# Minibinder design against a bacterial HPt domain-containing protein

Target, a bacterial HPt domain-containing protein: MEFSKEDMMEIMAVFKAESAENLAVLTDKMKEIEKNPTNPAAIELLHRTSHSMKGAARMLGLTPIEEIGRLLEDGFKAAKEGRPVLNANTIAIINEAVHSVGMLIEKLSTEGTMDGIDITAIQKKLEQFK

Starting binder: MIFDDDDEEIEGFFKSMNPEALEMLEDLYEVLLKRVSGSYGGDEDEISSSGRSEILKTVVHIVFKFFQDDDDDDEEEEER

Computed backbone of the complex, before any changes:
Amino acid sequence: MEFSKEDMMEIMAVFKAESAENLAVLTDKMKEIEKNPTNPAAIELLHRTSHSMKGAARMLGLTPIEEIGRLLEDGFKAAKEGRPVLNANTIAIINEAVHSVGMLIEKLSTEGTMDGIDITAIQKKLEQFK
Amino acid sequence: MIFDDDDEEIEGFFKSMNPEALEMLEDLYEVLLKRVSGSYGGDEDEISSSGRSEILKTVVHIVFKFFQDDDDDDEEEEER
Repeated sequence: MEFSKEDMMEIMAVFKAESAENLAVLTDKMKEIEKNPTNPAAIELLHRTSHSMKGAARMLGLTPIEEIGRLLEDGFKAAKEGRPVLNANTIAIINEAVHSVGMLIEKLSTEGTMDGIDITAIQKKLEQFK
Repeated sequence: MIFDDDDEEIEGFFKSMNPEALEMLEDLYEVLLKRVSGSYGGDEDEISSSGRSEILKTVVHIVFKFFQDDDDDDEEEEER
């Protein structure tokens, strides 16, 4: 069975809405972490949202976003387990990573490619966020 | 004569999609449409445009969750 063009547009709209919601949650909860880096409800939601973002990126074949999502998920899992991985330095790195995901999605949406945005530097920085 | 860039975005989006995910979307959508049609006597014309949209949303979320869970179920924490 082939999807109609209208069905394809709706499938894409669902994924764009999911992606926007995930980014909004990450951005909003990082503001709470900046004020209270040990807030367990915020850490739990950040972990689950990173996991969801990784899964969506994998489904879509968006390898750069999947990798950022994996690194964020790993770090928030460590924070959830009580490791002191959230500090001023790692918070700045996380916010940069979230912004990079937003830029990747925007570029894909407007240009049909993620070329021109190199995530190597942010991937390396995210290794500090265990 | 302003063209919408939606056609290029759709092509890029579906071109990058995991082929297994696309197959699952197609198969699951077909199954759910037939099941809903069977409940109403098998006439697909009785499914409204908004009803089709809800089925599509449901299918997308099921496949999304499958890719989420399939990756994580390879780790020991969930099946001990």

Nothing here rests on measured binding; all structures and effects are predicted.

Mutant 1. Predicted affinity for Ile10Val + Glu30Tyr + Phe64Met + Glu75Tyr is essentially unaltered. On binder helix 3, Phe64 touches only target Ala56, while the flexible Met64 also reaches Phe15, Glu18 and Met59. Tyr30 settles against target Met1, Val10 loses target Lys5, and position 75 stays off the interface. Binder Met17 also loses its backbone hydrogen bond to target Leu60, so gains and losses may cancel. The starting binder remains the current lead.

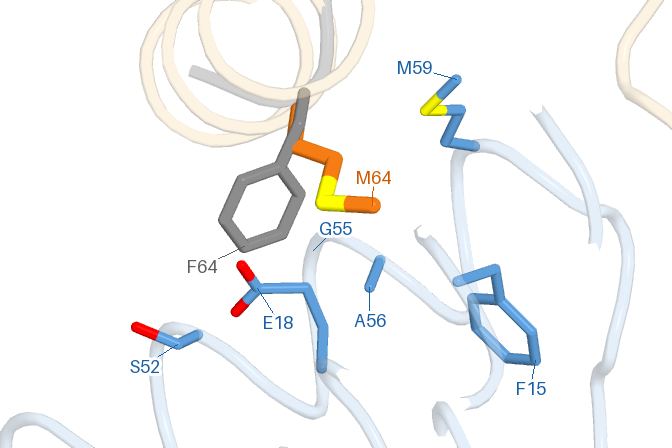
Phe64Met near target Phe15, Glu18, Ala56 and Met59, with the old side chain gray, the new one orange and target residues blue. Here and below, any dashes link polar atoms that lie close in one sampled model; only those that persist from model to model count as bonds in the text.

Mutant 2. When introduced into this binder, Ile10Val + Tyr29Gln is predicted to impair binding, and it is dropped. The complex cannot be modelled reliably. In the current lead, Tyr29 on helix 2 lies against target Phe3 and Asp7. Since Val10 was tolerated in mutant 1, losing that aromatic ring is the likelier cause, though it is not tested alone.

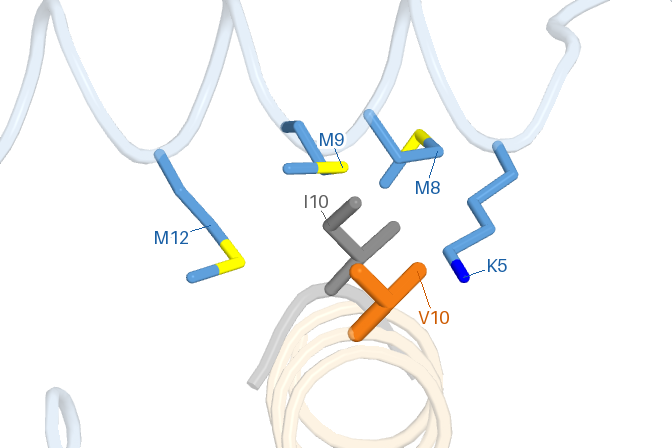
Ile10Val with target Lys5, Met8, Met9 and Met12.

Mutant 3. Asp7Gly + Ile10Val, compared with the current lead, is predicted to preserve affinity. Both swaps are on helix 1. Gly7 gives up a salt bridge to target Lys5, and the one from binder Glu9 to target Lys16 also disappears. Val10 still covers target Met8, Met9 and Met12, which suggests that this greasy contact matters more than the charge pairs. Neither swap is kept.

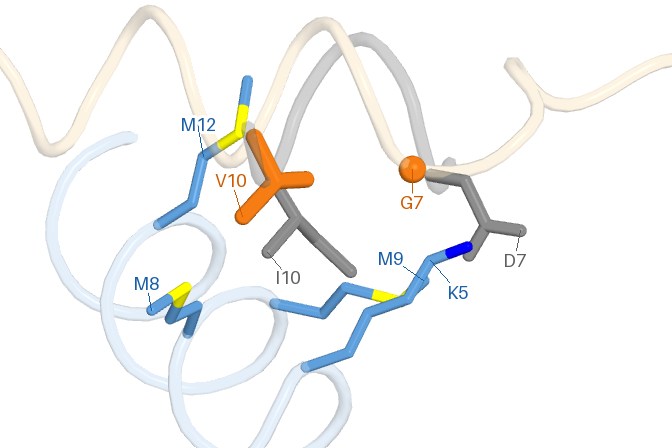
Ile10Val + Asp7Gly with target Lys5, Met8, Met9 and Met12.

Mutant 4. Under Phe64Leu + Phe67Tyr, the interface is expected to become much stronger. Leu64 nestles among target Phe15, Glu18, Ala56 and Met59, where the rigid phenyl ring met only Ala56. Tyr67 keeps target Arg58 and Met59 and adds Gly55, and binder Gln68 gains a hydrogen bond to the backbone of target Ser52. Helix 3 seems to seat more snugly, but Met64 reached the same residues as Leu64 in a mutant with no net gain, so the credit goes to the pair. This becomes the current lead.

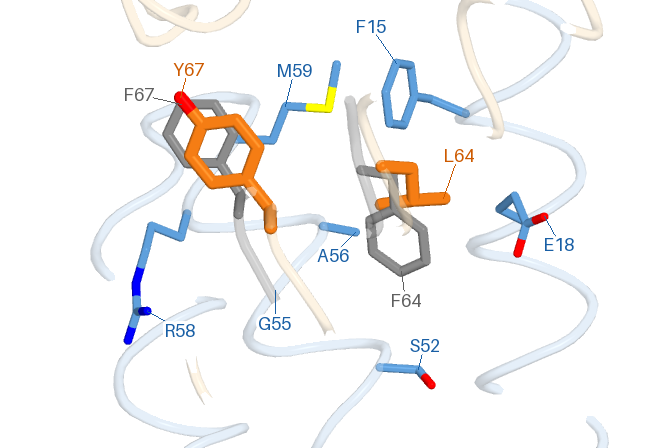
Phe64Leu + Phe67Tyr with target Phe15, Glu18, Gly55, Ala56, Arg58 and Met59.

Mutant 5. Introduced into the binder, Glu75Leu gives a predicted affinity that is conserved. Neither side chain at this helix 4 position makes lasting contact with the target, which probably explains the indifference. The swap is not kept.

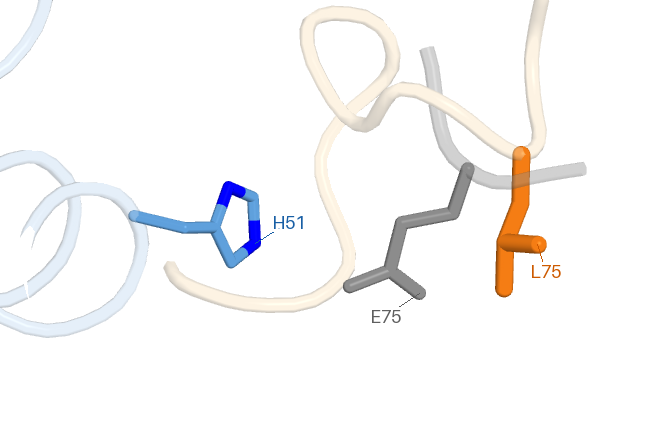
Glu75Leu with target His51.

Mutant 6. Predicted affinity for Asp7Ile + Phe14Ile + Leu56Trp + Val63Trp is severely compromised, and the set is discarded. No dependable binding mode emerges. In the current lead, Phe14 covers target Met8, Ile11 and Met12, Leu56 fits against target Phe3, Asp7 and Ile11, and Val63 touches target Met59. Two tryptophans may overfill this hydrophobic core while Ile14 leaves a gap, but the effects cannot be separated.

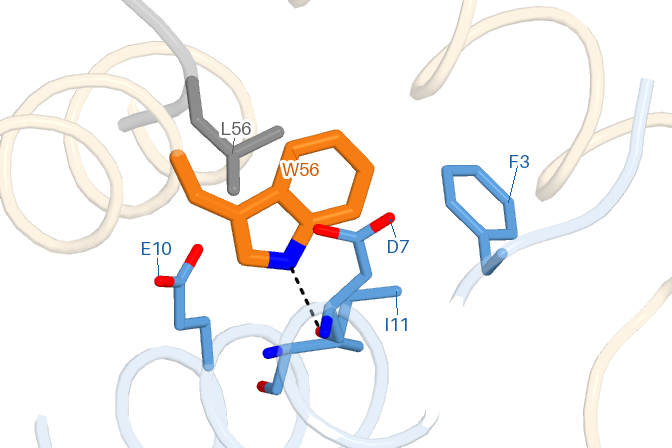
Leu56Trp with target Phe3, Asp7, Glu10 and Ile11.

Mutant 7. When introduced into this binder, Gln68Ala is predicted to impair binding. At the end of helix 3, Gln68 rests on target Ser52 and hydrogen-bonds to its backbone. Alanine does neither and retains only the main-chain hydrogen bond to target His51. The long polar side chain appears to anchor this end of the helix, and Gln68 stays.

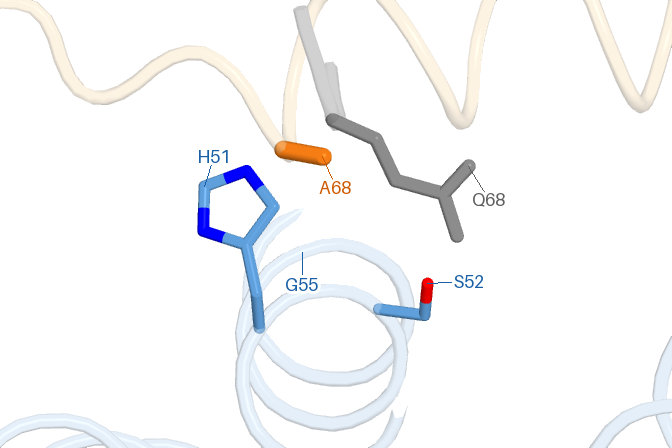
Gln68Ala with target His51, Ser52 and Gly55.

Mutant 8. Met1Ser + Gln68Ala, compared with the current lead, is predicted to reduce affinity. Binder position 1 has no stable target contact as either residue, and Ala68 again loses target Ser52. Mutant 7 shows that Gln68Ala is enough for such a decline. Both swaps are dropped.

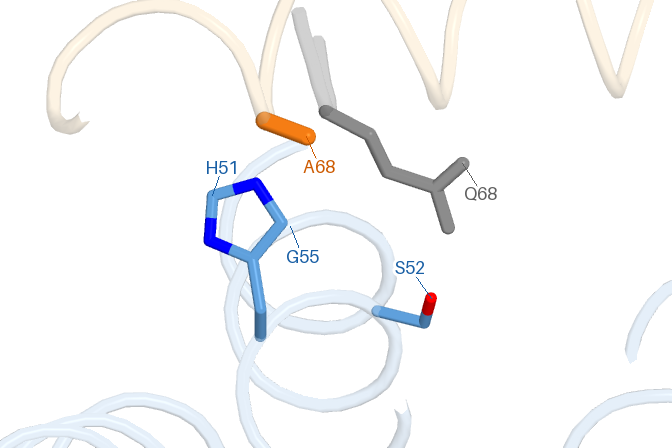
Gln68Ala, from the double mutant, with target His51, Ser52 and Gly55.

Mutant 9. Under Phe14Glu + Met17Glu + Val31Arg + Asp74Glu, the interface is expected to become weaker. Glu14 abandons the patch of target Met8, Ile11 and Met12. In the loop after helix 1, Glu17 only grazes target Leu60, losing the packing and backbone hydrogen bond of Met17. The binder shifts, and both helix 1 salt bridges break. Positions 31 and 74 are off the interface, so the likely cause is charge placed against nonpolar surface. The current lead stands.

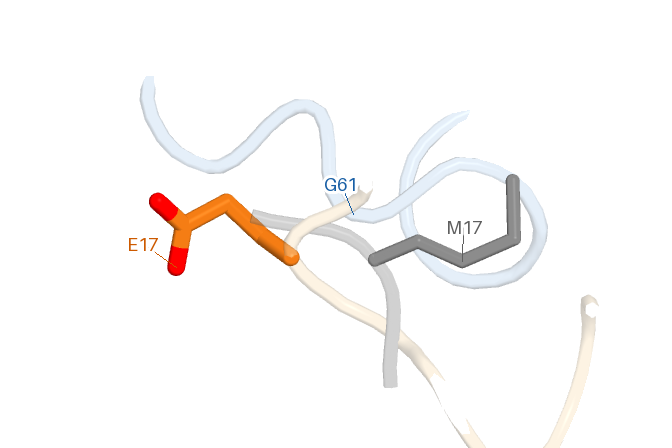
Met17Glu near target Gly61, with the old binder laid onto the new pose.

Mutant 10. Introduced into the binder, Glu26Gln + Gln68Glu + Asp74Met + Glu77Ala gives a predicted affinity that is about the same. Unlike alanine, Glu68 still lies against target Ser52 and hydrogen-bonds to it, suggesting that length and polarity count here more than charge. Gln26 keeps target Phe3 but loses target Met1, and positions 74 and 77 make no lasting contact. None is carried forward.

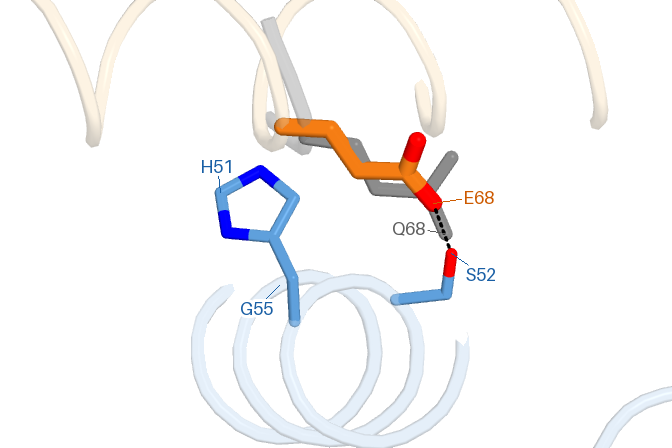
Gln68Glu with target His51, Ser52 and Gly55.

Mutant 11. Predicted affinity for Leu25Phe + Tyr29Phe + Leu64Glu + Asp71Val is badly compromised, and the current lead stands. The modelled placement is too uncertain to read contacts from. Glu64 would put a carboxylate into the largely nonpolar site that Leu64 fills, beside the like charge of target Glu18. That is a plausible cause, although Phe25 could also crowd target Phe3 and Met59, which Leu25 touches.

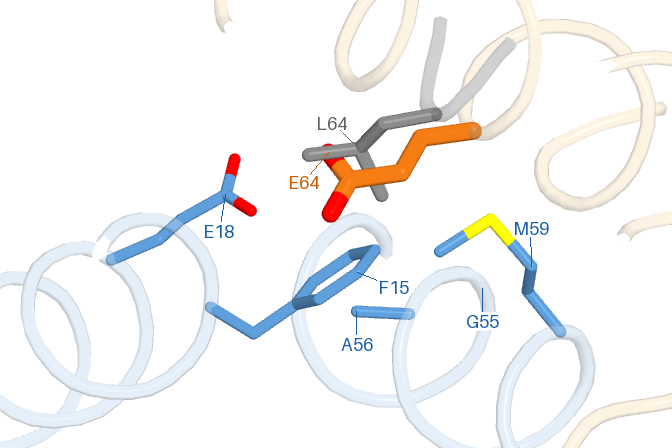
Leu64Glu with target Phe15, Glu18, Gly55, Ala56 and Met59.

Mutant 12. When introduced into this binder, Ser16Ile + Met17Leu is predicted to impair binding greatly, and it is dropped. Ile16 trades a hydrogen bond to the backbone of target Leu60 for packing against target Leu62 and Leu108. Leu17 still touches Leu60 but lacks the backbone hydrogen bond of Met17. Branched side chains may distort this loop, though the contacts do not fully explain so large a loss.

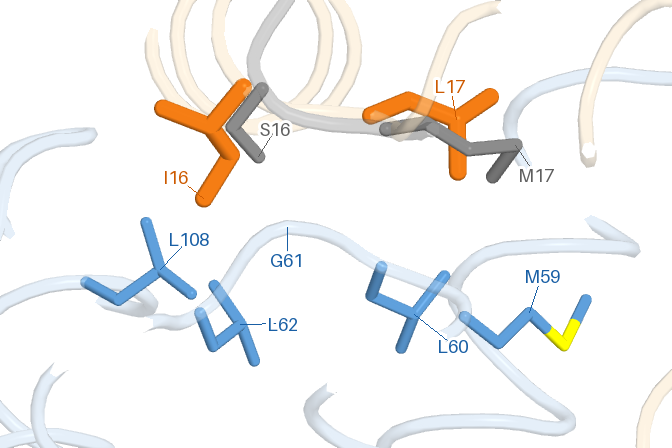
Ser16Ile + Met17Leu with target Met59, Leu60, Gly61, Leu62 and Leu108.

Mutant 13. Glu26Lys + Ser49Lys + Thr58Ala + Asp71Ser, compared with the current lead, is predicted to enhance affinity. Lys26 keeps its packing against target Met1 and Phe3 and adds a salt bridge to Glu2. Lys49 pairs with target Glu6, which serine hardly reached. Ser71 hydrogen-bonds to target His51 and removes a negative charge near target Glu73, while position 58 stays out of contact. A better match to the target's acidic residues is the likely reason, with no single swap isolated. All four enter the current lead.

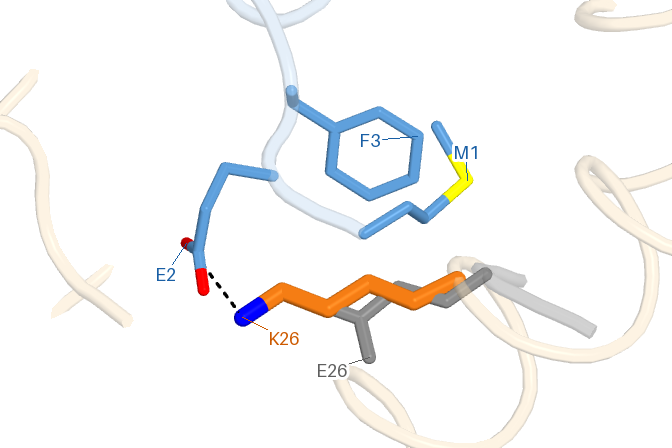
Glu26Lys with target Met1, Glu2 and Phe3.

Mutant 14. Under Phe3Ile + Phe14Ile + Leu56His + Lys57Gly, the interface is expected to become much weaker, and the set is discarded. No reliable complex is obtained. Binder Phe3 and Lys57 have little or no target contact, but Phe14 and Leu56 both press on target Ile11. Shrinking one and making the other polar may undo that packing, and glycine could destabilize helix 3.

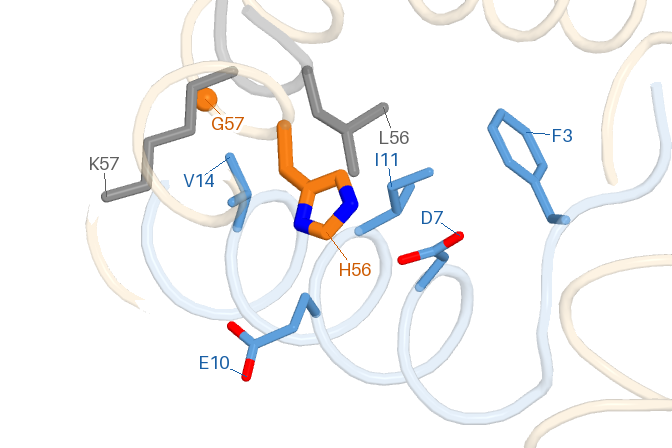
Leu56His + Lys57Gly with target Phe3, Asp7, Glu10, Ile11 and Val14.

Mutant 15. Introduced into the binder, Phe14Leu gives a predicted affinity that is compromised. Leucine keeps target Met8 but no longer reaches Ile11 or Met12. Hydrophobicity alone seems insufficient where the broad ring spans three residues, in keeping with the declines of the mutants carrying Ile14 or Glu14. Phe14 stays.

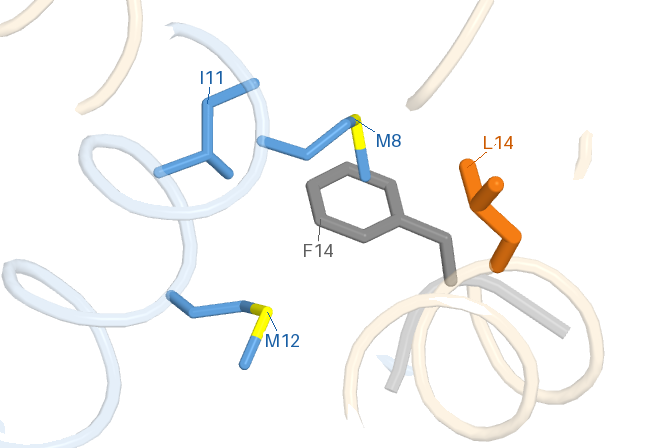
Phe14Leu with target Met8, Ile11 and Met12.

Mutant 16. Predicted affinity for Val60Thr is improved, and the swap joins the current lead. Threonine, similar in shape to valine, keeps target Ile11 and Val14 but loses Phe15. Binder Phe13 moves from target Leu60 toward Lys16 and Leu108, and binder Ser16 exchanges its hydrogen bond to target Leu60 for contact with Gly61. The new hydroxyl has no evident partner on the target, so the contacts leave the gain unexplained.

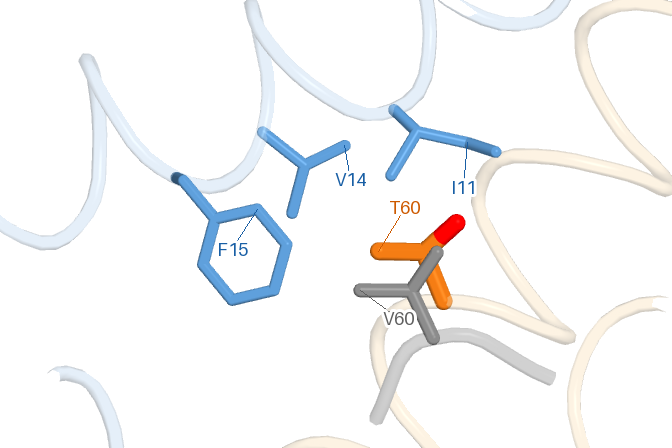
Val60Thr with target Ile11, Val14 and Phe15.

The best design overall is mutant 16, which carries Glu26Lys + Ser49Lys + Thr58Ala + Val60Thr + Phe64Leu + Phe67Tyr + Asp71Ser. It has a confidently modelled interface and is predicted to bind much better than the starting binder.

Final binder: MIFDDDDEEIEGFFKSMNPEALEMLKDLYEVLLKRVSGSYGGDEDEISKSGRSEILKAVTHIVLKFYQDDSDDDEEEEER

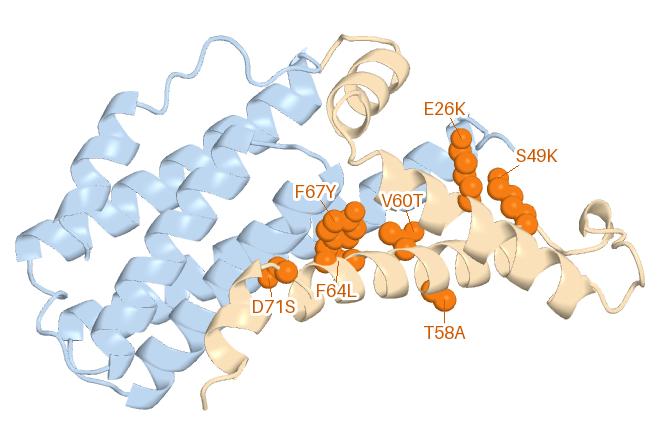
The final complex, with the target pale blue, the binder pale orange and side chains that differ from the start as orange spheres.

For this target, the predictions favor a closely fitted hydrophobic core. Binder position 14 prefers phenylalanine across target Met8, Ile11 and Met12, while position 10 accepts isoleucine or valine. Leu64 and Tyr67 work well together around target Ala56 and Met59, and threonine outperforms valine at position 60. Leu25, Tyr29, Leu56, Val63 and the Ser16 and Met17 loop residues are best retained, although the evidence for them comes only from combined swaps.

At the rim, the predictions favor a long polar side chain at binder position 68 to reach target Ser52. As a group, they also favor lysines at 26 and 49 facing target Glu2 and Glu6, with a neutral serine at 71 near target Glu73. They argue against trimming Phe14 or Gln68 and, less directly, against charges on the nonpolar patches, tryptophans in the core and branched residues in the loop. Swaps at binder positions 74, 75 and 77 show no sign of helping.